User: The target is antibiotic biosynthesis monooxygenase from Chelatococcus asaccharovorans.

Target sequence: MTGIIEIVHFRLTSGSSEEDFLEEAKKASRFLQSCQGFVRRHLSKGGDGAWIDHVEWTDMEAARAAADALMKAPSLAAFIAAIDASSAVMAHNRLMLMAE

Starting nanobody, numbered sequentially: DVQLVESGGGLVNPGGSLRLSCAASGRTSSTSAMGWFRQAPGKEREFVVAILGGWLKLDAVSLEGRFTISRDNAKNTVYLQINSLRPEDTAVYYCASNRWEGTFRMSDEGDYAYWGQGTLVTVSS

Expert: Every structure and binding outcome discussed here is a computational prediction, not a measurement.

User: What does F104I in the nanobody's CDR3 do?

Expert: It is predicted to be strongly beneficial. F104 makes a backbone hydrogen bond with target M90. Isoleucine keeps that bond and also packs against M90, probably because its compact, branched side chain fits beside the methionine better than a ring. Framework N73 also gains a hydrogen bond to target D68. This mutant becomes the parent sequence.

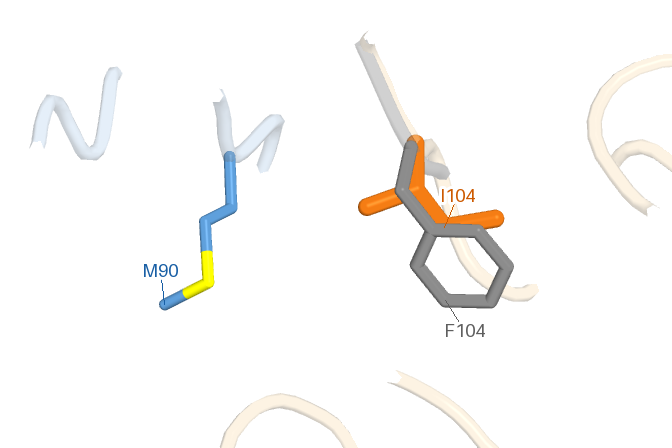
F104I beside target M90, with the old side chain gray, the new one orange and target residues blue. Here and below, any dashes link polar atoms that lie close in one sampled model; the text counts only contacts that most of the models share.

User: What about L56P in CDR2?

Expert: The prediction is strongly deleterious. L56 packs against target I83 and A85, whereas the mutant has no reliable pose. Proline shortens the hydrophobic side chain and constrains the backbone, and either change could unsettle the loop.

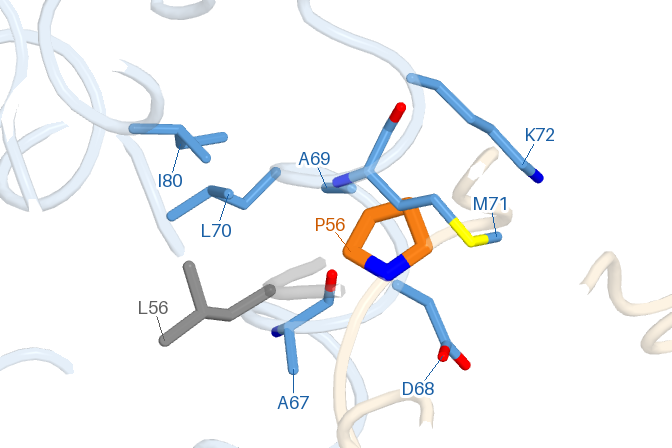
L56P overlaid on the parent pose, near target L70, M71 and I80.

User: And L56R+E101R?

Expert: This pair is predicted to be strongly deleterious, with no dependable binding geometry. It puts a charge at hydrophobic position 56, and it replaces the salt bridge from CDR3's E101 to target R94 with likely repulsion. Either could be responsible.

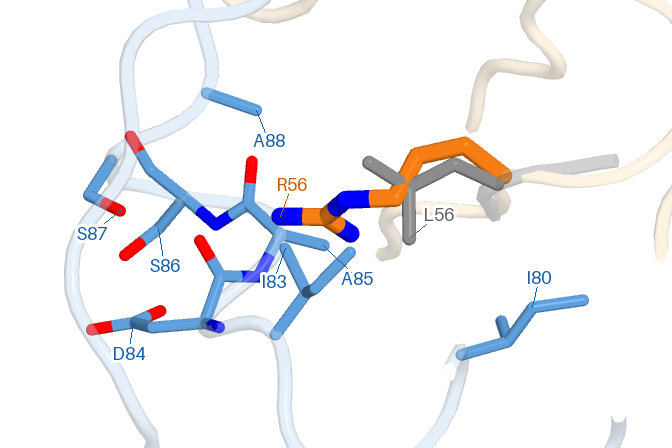
L56R overlaid on the parent pose, near target I83 and A85.

User: How does G54S+I104R+R105G fare?

Expert: It is predicted to be highly deleterious, and its placement is uncertain. In the parent sequence, G54 grazes target M71, I104 packs against M90, and R105 lies against V89 while hydrogen-bonding to the S86 backbone. Losing two packing side chains plausibly hurts, though the mutations cannot be judged separately here.

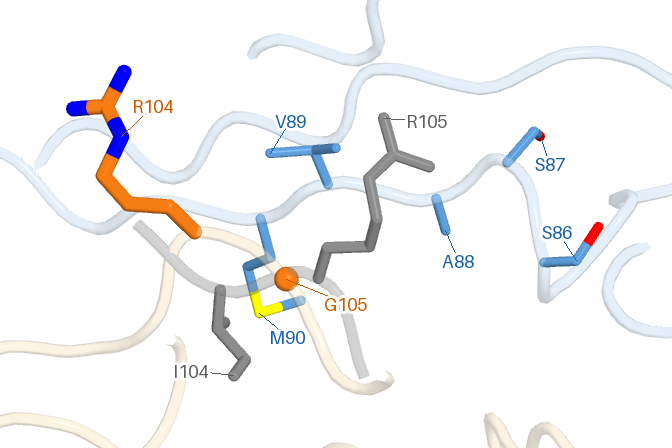
I104R and R105G overlaid on the parent pose, near target S86, V89 and M90.

User: What happens with L56I+L58G+I104L?

Expert: A strongly deleterious effect is predicted. I56 only brushes target A85, G58 loses the leucine's packing on A85 and S86, and L104 keeps the backbone bond to M90 without packing there. The nanobody shifts, bringing CDR1 against target A67 and D68, but these new contacts apparently do not make up for the losses.

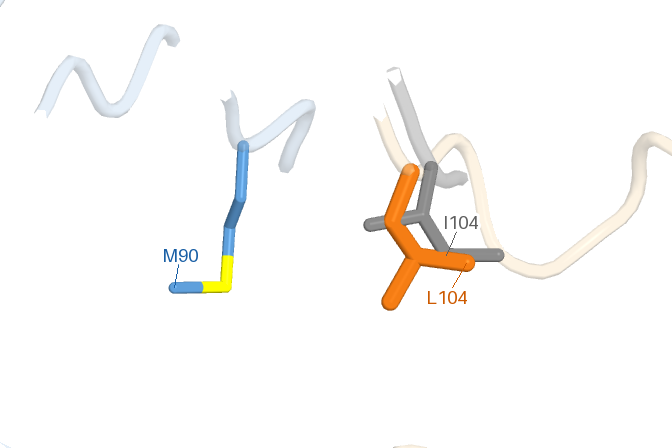
I104L beside target M90.

User: Does T103S+I104F in CDR3 change anything?

Expert: Yes, it is predicted to be deleterious. Serine, like threonine, only skims target V89, M90 and A91. Restoring F104 gives up the packing on M90, which is the likelier cause given the first mutant.

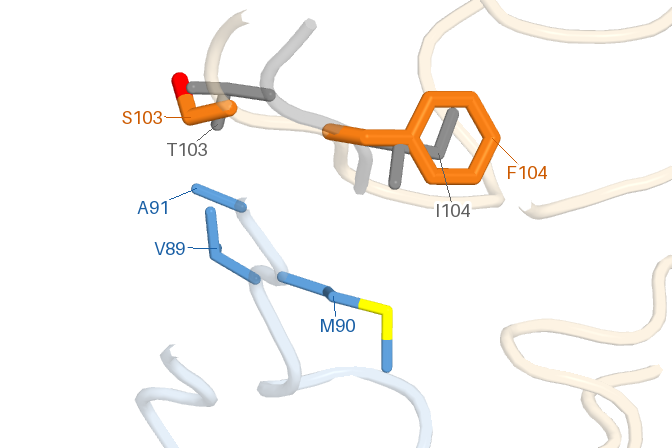
T103S and I104F beside target V89, M90 and A91.

User: What is the outlook for L58Y+E101S+I104W?

Expert: Strongly deleterious, according to the prediction, and no pose can be trusted. Large rings may crowd the sites where L58 meets target A85 and S86 and where I104 meets M90. Serine also lacks the charge to pair with target R94.

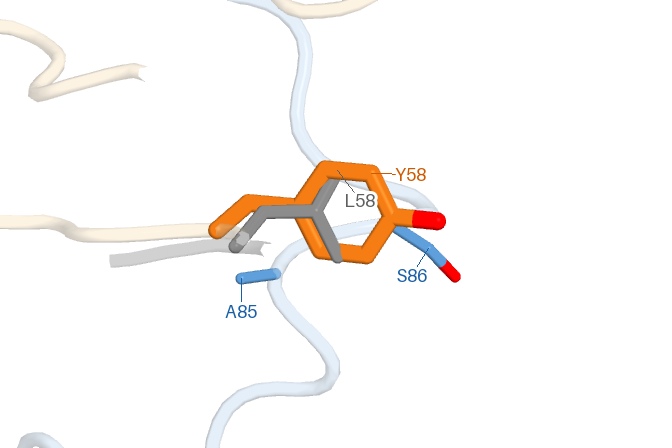
L58Y beside target A85 and S86.

User: And L58A alone?

Expert: That mutation is predicted to be deleterious. Alanine still packs against target A85 but no longer against S86, and the nanobody's R105 loses its hydrogen bond to the S86 backbone. Leucine's length seems useful for covering both residues.

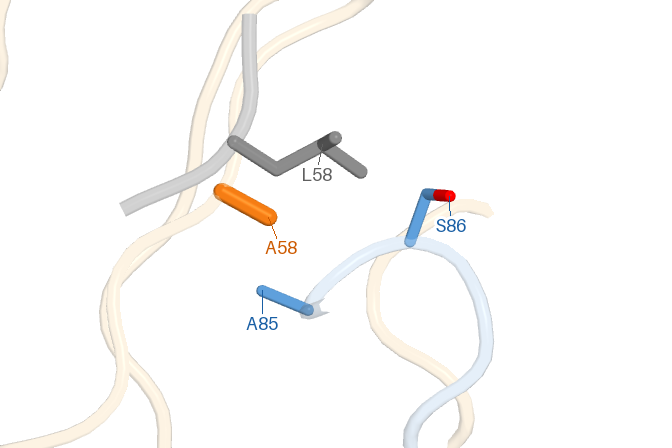
L58A beside target A85 and S86.

User: What about I104F+D111S?

Expert: The predicted effect is deleterious. CDR3 position 111 makes no lasting contact with the target as either aspartate or serine. F104 again keeps the backbone bond but loses the packing on target M90, which probably accounts for the decline.

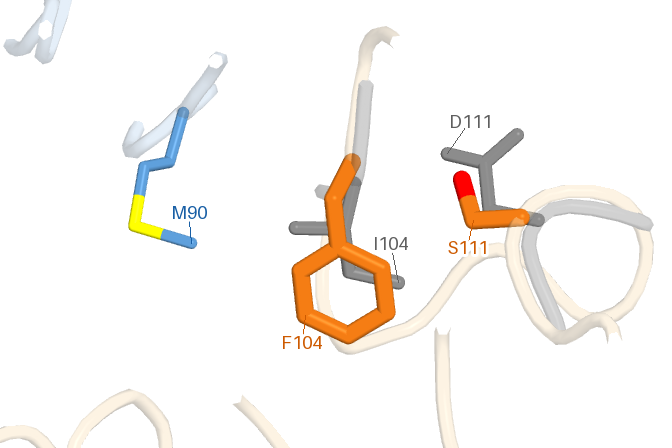
I104F and D111S, with target M90.

User: How does L52I+R105G do?

Expert: It is predicted to be strongly deleterious. The nanobody adopts a different pose, with CDR2 residue 52 packing against target M71 instead of M90. G105 loses the arginine's contacts with target S86 and V89 and merely grazes K72. Either mutation might trigger the rearrangement.

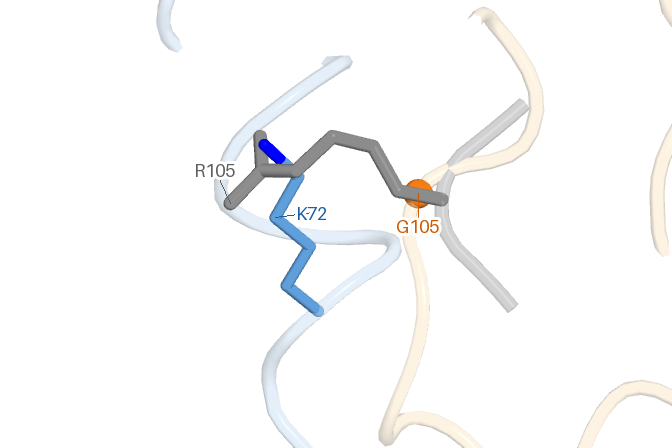
R105G near target K72, with the parent nanobody overlaid on the new pose.

User: And G54L+L58I, both in CDR2?

Expert: Together they are predicted to be highly deleterious. I58 still packs against target A85 and S86, while L54 makes no consistent contact. The pose shifts: the nanobody's W55 leaves target L70 and I83, and N73 loses its bond to D68, although CDR1 and W55 gain other contacts. The loop may need glycine's flexibility at 54, but that mutation is not isolated.

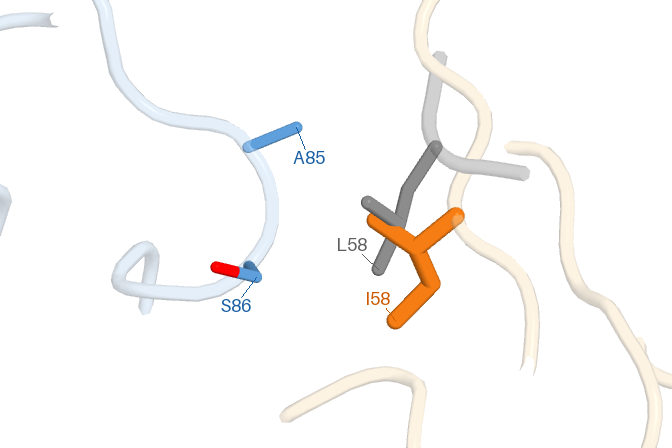
L58I beside target A85 and S86.

User: What does R105G do by itself?

Expert: On its own it is predicted to be strongly deleterious, leaving no credible pose. Arginine offers a long aliphatic stem to target V89 and a hydrogen bond to the S86 backbone. Glycine has no side chain and may also loosen CDR3. This mutation could be enough to explain both earlier mutants that contain it.

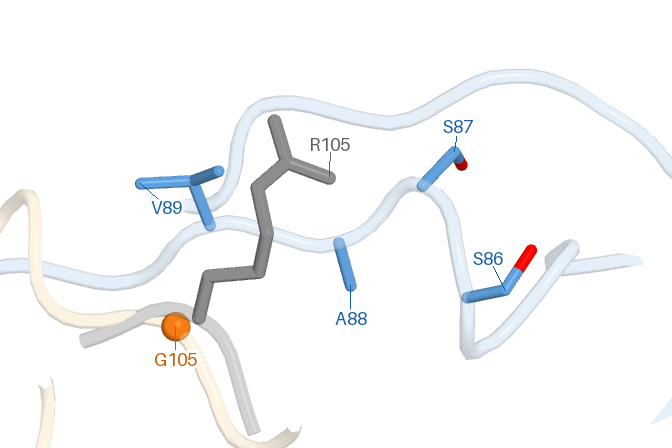
R105G overlaid on the parent pose, near target S86 and V89.

User: What about E101D+M106P in CDR3?

Expert: This pair is predicted to be beneficial and is carried into the parent sequence. The local contacts do not explain why: D101 loses the salt bridge to target R94 and just brushes H92, while P106 trades methionine's packing on A85 for light contact with A85 and A88.

The gain may come from CDR2. W55 leaves target L70, hydrogen-bonds to E6 and packs against V8, and L56 reaches M90. R105 meanwhile loses its bond to target S86, so that bond appears dispensable. Neither mutation can be credited alone.

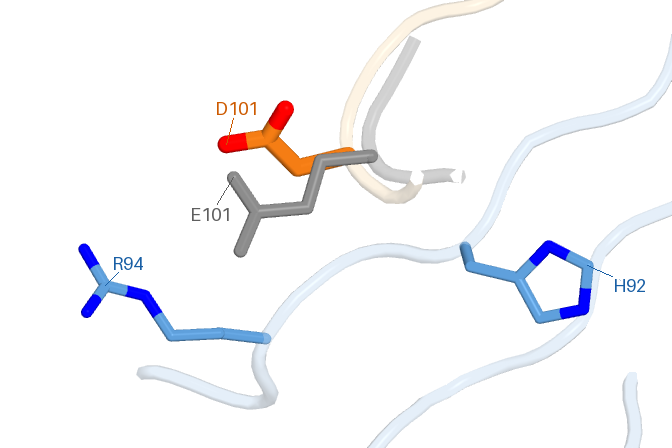
E101D beside target H92 and R94.

User: And L52V+G102L+T103V?

Expert: The prediction is beneficial, so this mutant becomes the parent sequence. V52 keeps the packing on target M90, L102 only grazes M90, and V103 skims V89, M90 and A91 as threonine does. L56 stops packing against target I83, and N73 against D68. These contacts offer no clear explanation, though the new side chains might help shape the loops.

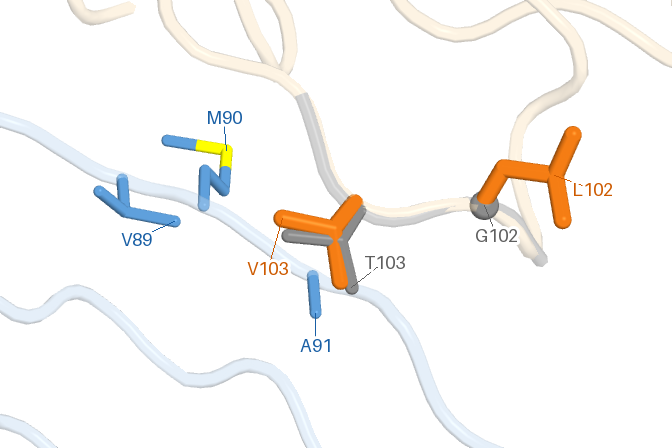
G102L and T103V beside target V89, M90 and A91.

User: How does G53P+G54A in CDR2 fare?

Expert: It is predicted to be strongly deleterious, with no well-defined pose. G53 lies close to target E6, A67, M90 and H92, and G54 close to A67 and M71. Side chains here may crowd the target or prevent a turn that glycine allows.

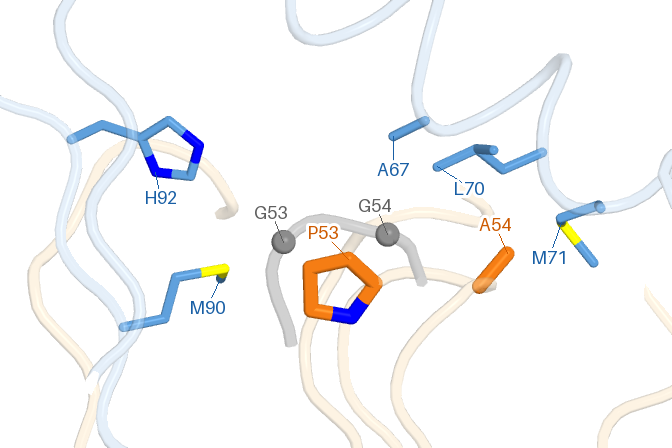
G53P and G54A overlaid on the parent pose, near target A67, M71, M90 and H92.

User: What does G53V+L58M give?

Expert: A strongly deleterious prediction, without a reliable placement. Methionine could plausibly stand in for leucine against target A85 and S86, so branched valine in the close quarters of position 53 is the likelier cause, though that is an inference.

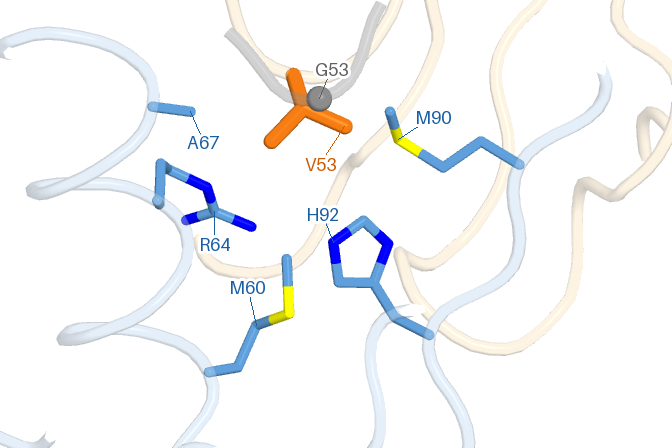
G53V overlaid on the parent pose, near target A67, M90 and H92.

User: What about K57R+L58Y+I104F?

Expert: The combination is predicted to be highly deleterious, and its pose is unresolved. In CDR2, K57 packs against target M71, where arginine would keep the charge but change the shape. Tyrosine may be too bulky at 58, and phenylalanine at 104 is already disfavored.

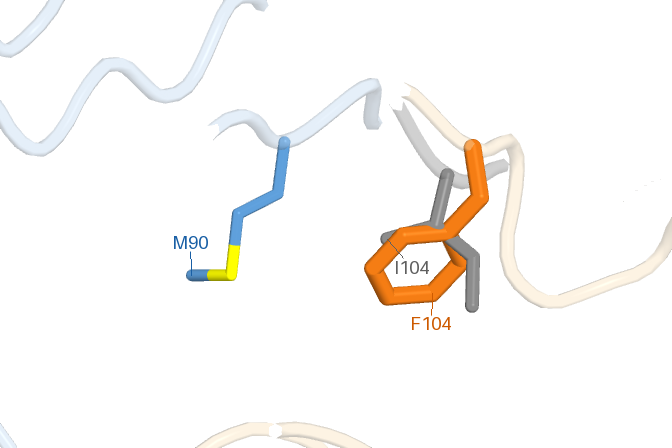
I104F beside target M90.

User: And V52A+G53N+G54P?

Expert: This mutant is predicted to be strongly deleterious and has no convincing pose. Alanine shortens the side chain that meets target M90, while asparagine and proline replace both glycines near target A67. Lost packing and a distorted CDR2 could each contribute.

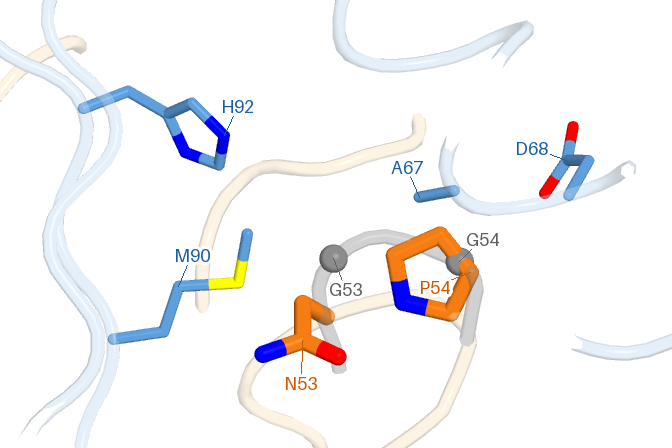
G53N and G54P overlaid on the parent pose, near target A67, D68, M90 and H92.

User: Which design is best overall?

Expert: The one carrying L52V+E101D+G102L+T103V+F104I+M106P. It is predicted to bind far better than the starting nanobody, with a confidently modelled interface.

Final sequence: DVQLVESGGGLVNPGGSLRLSCAASGRTSSTSAMGWFRQAPGKEREFVVAIVGGWLKLDAVSLEGRFTISRDNAKNTVYLQINSLRPEDTAVYYCASNRWDLVIRPSDEGDYAYWGQGTLVTVSS

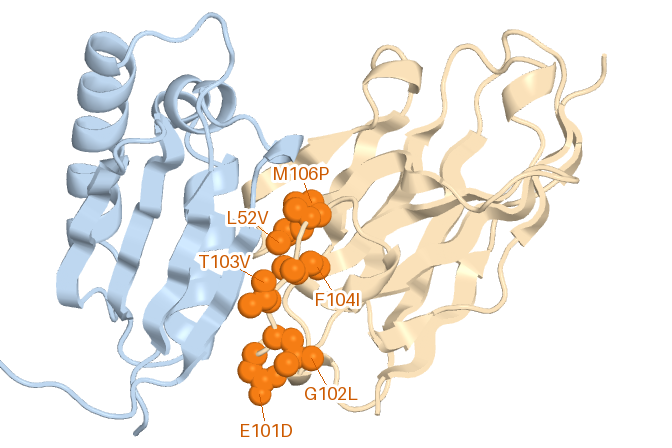
The final complex, with the target pale blue, the nanobody pale orange and side chains that differ from the start as orange spheres.

User: What does this target want from a binder?

Expert: The predictions favor hydrophobic packing around target M90, supplied by the nanobody's V52, W55, L56 and I104. Position 104 also pairs with the M90 backbone and does better as isoleucine than as phenylalanine. Leucines at 56 and 58 cover target A85, with L58 reaching S86, and R105's long side chain lies against V89.

Two tryptophans, never mutated here, make broad contacts. W55 packs against target V8, A67, M71 and I83 and hydrogen-bonds to E6, while W100 covers I4, M60, H92 and R94. Polar contacts complete the interface: D101 does form a salt bridge with target R94 in the final model, framework R71 and N73 engage target D68, and the backbone of CDR1's S29 and T31 bonds to target R64.

The predictions disfavor proline at 56, alanine at 58, phenylalanine at 104 and glycine at 105. They also favor keeping glycines 53 and 54 and an acidic residue at 101, and avoiding tyrosine at 58, though that evidence comes only from combined mutations.